# Nanobody design against a hemerythrin-like protein

The target was a hemerythrin-like domain-containing protein from Archangiaceae.

Target sequence: MSTPSTPPRYDFYSPIHKGLRRTMSRLLERMGSANFADAAQSSAILGELRVLLEACSHHIKHENTFIHPTIEERLKGASSKTAQEHEGHRKELAELQHQADALQQAPEQARPALAHTLYLSFSRFVGENLAHMAEEEQELMGKLHAHFSDAELMAMEGKILSTIAPDLMMTFMTMMIPAMNRDERAAVLGGMKQAAPPEAFNAVLQVAARPNLDTADWQDLTRKLGVSA

Starting nanobody, numbered sequentially along the chain: QVQLQESGGGLVQAGGSLRVSCAASGRLSGTYIMAWFRQAPGKEREFLAAMRYFNKTEYGDSVRGRFTISRDYAKNSVDLQLDGLRPEDTAVYYCAAVHAFVKSFRPSEIDYWGQGTQVTVSS

All structures and outcomes here came from a structural model, so they are plausible predictions that no experiment has checked.

## The CDR1 loop

The first design made the change L28G in CDR1, where Leu28 had no consistent contact with the target. It outperformed the starting nanobody in silico and became the parent. The binder repositioned: Gly28 grazed target Pro211, and binder Thr31 gained hydrogen bonds to target Asn212 and the backbone of Val207. Glycine's flexibility may have let the loop settle differently.

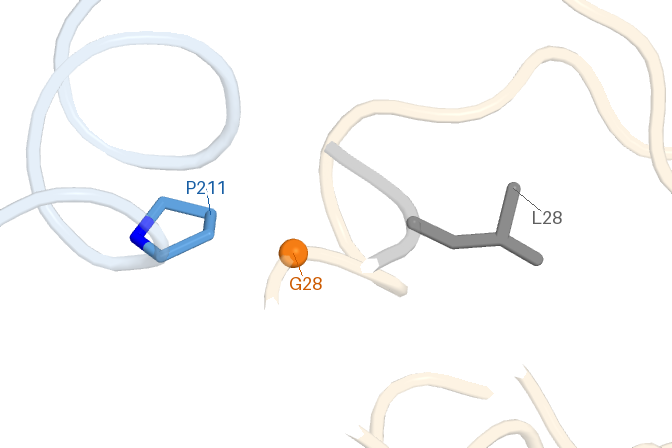
L28G near target Pro211, with the old side chain in gray, the new one in orange and target residues in blue. These views use one predicted model apiece and draw its polar contacts as dashes; the discussion ignores those that don't recur across predictions.

## The CDR3 and CDR2 contacts

H99M+F101V altered two CDR3 residues. His99 had rested against target Gly47, Glu48 and Val51, and Phe101 against target Val51, Glu54, Asp167, Leu168 and Thr171. Computed binding went down sharply. Met99 kept Glu48 and Val51, while Val101 only brushed Thr171. Valine was probably too short to replace the ring, although the paired changes could not be judged separately.

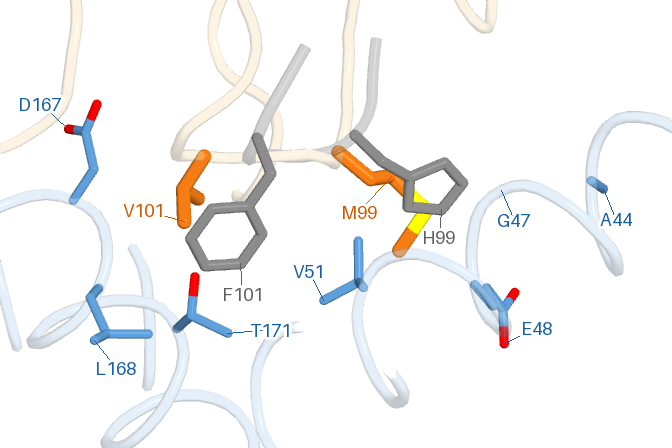
H99M+F101V among target residues including Glu48, Val51 and Thr171.

In CDR2, Y53T replaced a tyrosine lying against target Asp167, Met170 and Val207. The calculation strongly disfavored it. Thr53 hydrogen-bonded to Asp167 and still met Met170, but lost Val207, and binder Thr31 lost its hydrogen bonds. The new polar contacts apparently could not make up for removing a ring from this partly hydrophobic surface.

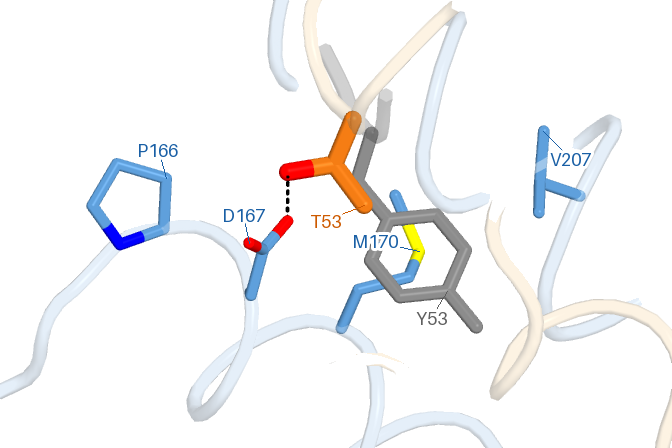
Y53T with target Pro166, Asp167, Met170 and Val207.

## The CDR1 backbone and the CDR3 tip

G30R added a long, charged side chain where binder Gly30 had skimmed target Val207 and Pro211. The design was inferior by the score and was dropped. Arg30 lay against Pro211, and binder Arg27 gained a salt bridge to target Glu48. However, binder Thr31 lost its hydrogen bonds and its contact with target Thr174, suggesting that accommodating a side chain disturbed the loop.

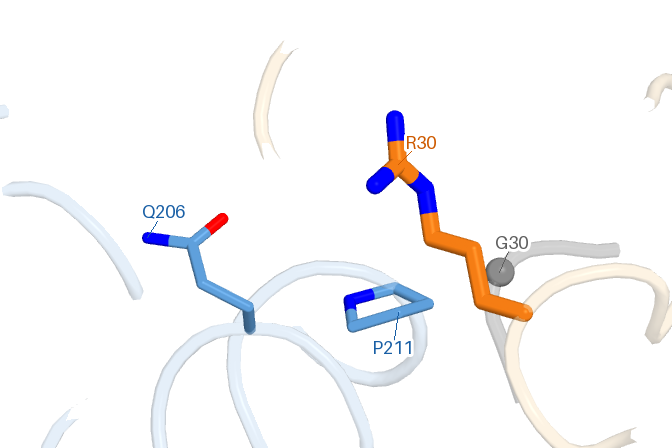
G30R beside target Gln206 and Pro211.

F101Q put an amide in place of the CDR3 ring that spanned target Val51, Glu54, Asp167, Leu168 and Thr171. The predicted effect was strongly negative. The model could not place this binder reliably, so its contacts were unknown. A flexible, polar glutamine would likely cover Val51 and Leu168 poorly.

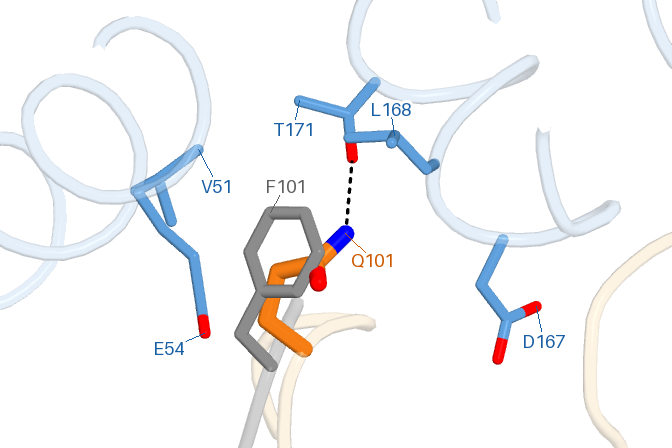
F101Q with target Val51, Glu54, Asp167, Leu168 and Thr171.

S29L+A100V enlarged a residue in each of CDR1 and CDR3. Ser29 had made no lasting contact, and Ala100 had only skirted target Val51 and Thr171. The pair was favored by the calculation and became the new parent. Leu29 lightly met target Val207, and Val100 settled against target Asp167. Binder Thr31 exchanged its hydrogen bonds for packing against target Val51 and Thr171, while the backbone of binder Gly28 bonded to target Asn212. Extra nonpolar bulk may have improved the fit, but neither change was tested alone.

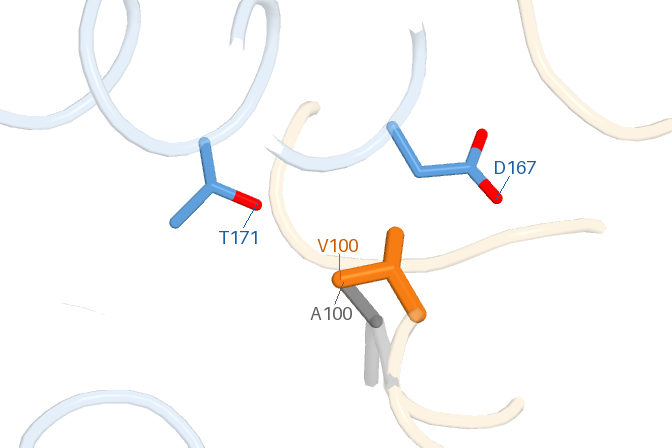
A100V beside target Asp167 and Thr171.

F101L kept a hydrophobic side chain where the binder's phenylalanine now touched target Val51, Glu54 and Leu168. It underperformed the parent in silico by a wide margin. Leu101 met target Arg50 and Glu54 but left Val51 and Leu168. Hydrophobicity alone seemed insufficient, pointing to the ring's size and flat shape.

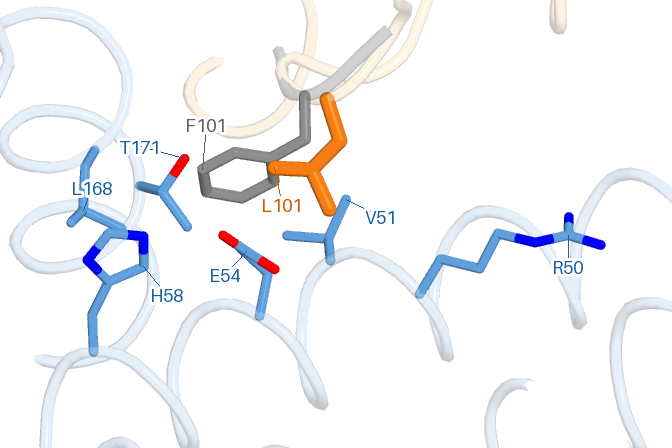
F101L among target residues including Arg50, Val51, Glu54 and Leu168.

V100P+F101G changed binder Val100, which leaned on target Asp167, and Phe101, which covered target Val51, Glu54 and Leu168. Computed binding fell steeply, and no dependable arrangement of the complex emerged. Losing the ring fitted the earlier results, though proline may also have distorted CDR3.

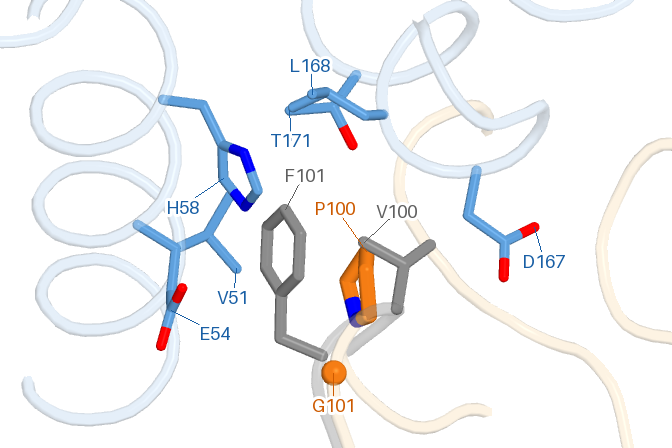
V100P+F101G laid onto the parent's pose, with target residues including Val51, Glu54, Asp167 and Leu168.

## The surface around target Asp167 and Met170

G30D introduced an acid where binder Gly30 sat in light contact with target Met170, Thr171, Thr174 and Val207. This design was far inferior by the score, and the model gave it no trustworthy placement. Since arginine had also been disfavored, limited room or a need for glycine's backbone freedom seemed likelier than the sign of the charge.

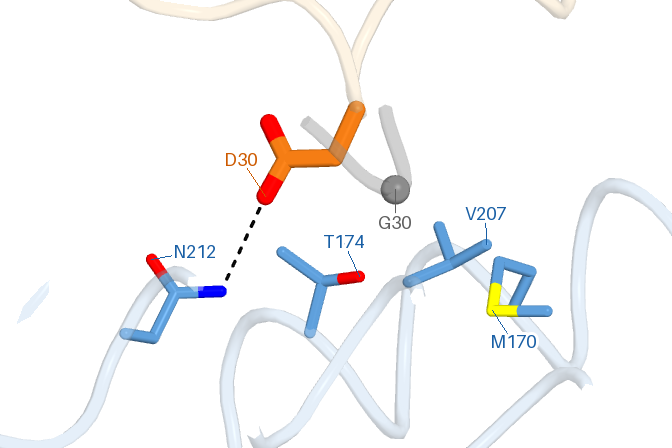
G30D near target Met170, Thr174, Val207 and Asn212.

R52H replaced the CDR2 arginine that lay against target Asp167 and formed a salt bridge with it. The predicted effect was essentially neutral, and the parent kept Arg52. His52 stayed against Asp167 and hydrogen-bonded to it, while binder Lys56 reached target Pro166. A polar partner for Asp167 apparently sufficed without a full charge.

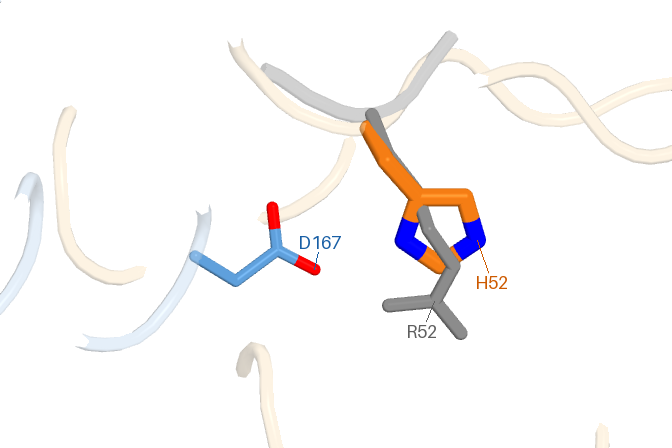
R52H facing target Asp167.

Y53P substituted proline for binder Tyr53, which touched target Pro166, Asp167, Met170 and Val207 and made a backbone hydrogen bond to Asp167. Computed binding went up, and this design became the parent. Pro53 retained only Met170. Elsewhere, binder Leu29 gained target Pro211 and binder His99 regained target Gly47, although binder Arg27 approached the similarly charged target Arg26. The local contacts did not explain the gain. Proline may have stiffened CDR2 while offering Met170 a nonpolar ring, which threonine lacked.

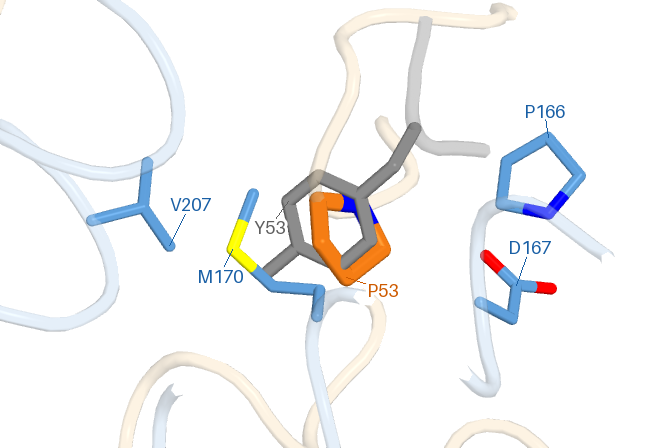
Y53P with target Pro166, Asp167, Met170 and Val207.

G30N placed a neutral amide at the CDR1 glycine bordering target Met170, Thr171, Thr174 and Val207. It was heavily disfavored by the calculation. Asn30 pressed against Thr174 and the binder moved, separating its Gly28, Leu29 and Thr31 from target Asn212, Pro211 and Thr171, respectively. Even an uncharged side chain seemed to dislodge the loop.

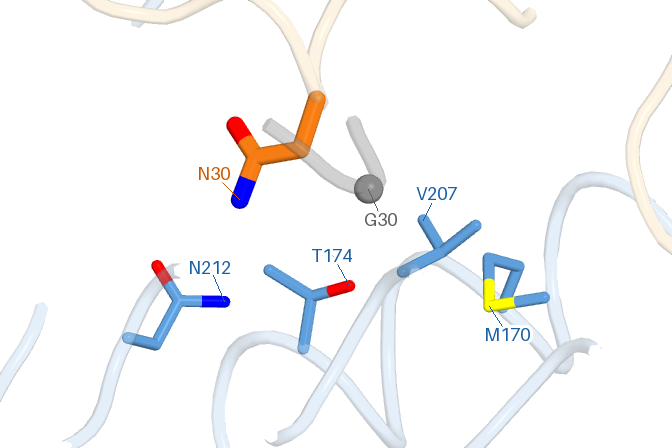
G30N near target Met170, Thr174, Val207 and Asn212.

## The patches at target Val51 and Met170

H99T shortened the CDR3 residue that rested on target Gly47, Arg50 and Val51. The design underperformed in silico, so His99 stayed. Thr99 kept Gly47 and Val51 but lost Arg50, and binder Leu29 left target Pro211. Histidine's broader ring probably covered this stretch of helix better.

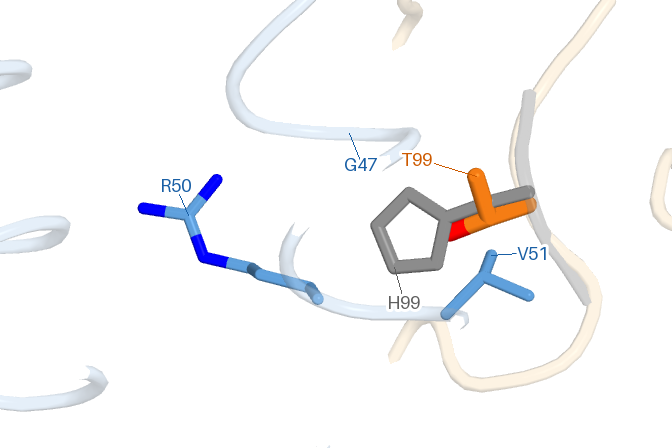
H99T with target Gly47, Arg50 and Val51.

P53K exchanged the CDR2 proline on target Met170 for a flexible, charged residue. The predicted effect was negative and large. The binder changed position, Lys53 found no stable partner, and binder Leu29 lost target Pro211. Like threonine, lysine probably suited this site less well than a rigid, largely nonpolar ring.

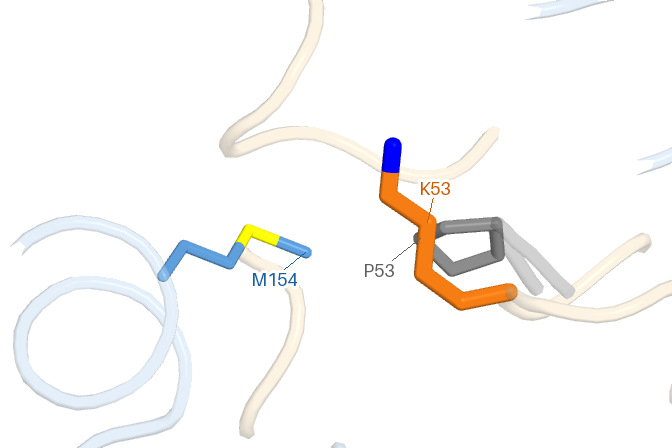
P53K with the parent laid onto the new pose, showing target Met154.

## The whole interface

The best design carried L28G+S29L+Y53P+A100V. It was far superior to the starting nanobody by the score, and its interface was predicted with confidence.

Final sequence: QVQLQESGGGLVQAGGSLRVSCAASGRGLGTYIMAWFRQAPGKEREFLAAMRPFNKTEYGDSVRGRFTISRDYAKNSVDLQLDGLRPEDTAVYYCAAVHVFVKSFRPSEIDYWGQGTQVTVSS

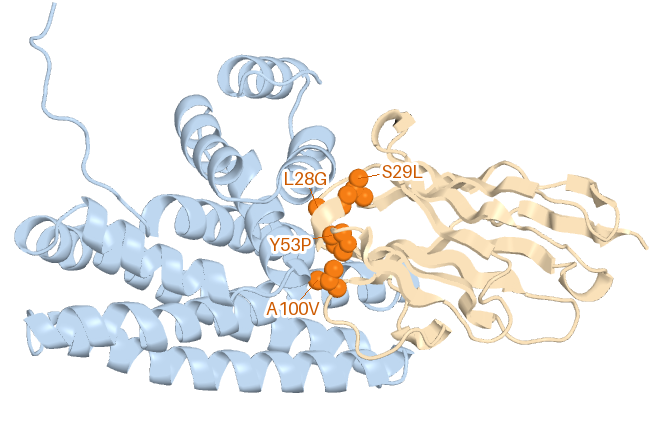
The final complex, with the target in pale blue, the binder in pale orange and the changed side chains as orange spheres.

The predictions favored rings in CDR3: Phe101 against target Val51 and Glu54, and His99 against target Gly47, Arg50 and Val51. Every design that replaced Phe101 fared much worse, even with leucine. Beside it, binder Val100, adopted together with Leu29, rested on target Asp167.

In CDR2, they favored a polar partner for target Asp167 at position 52, either arginine or histidine, and a ring at position 53 against target Met170, with proline ahead of tyrosine. Binder Phe54 covered a hydrophobic patch of target Pro166, Met169, Met170, Ala200, Ala203 and Val204, although its importance was never tested.

In CDR1, they favored glycine at positions 28 and 30, with Leu29 against target Pro211 and Thr31 against target Val51, Thr171 and Thr174. The changes to avoid, according to the model, were charged or polar side chains at binder position 30, threonine or lysine at 53, threonine at 99, and loss of the aromatic ring at 101.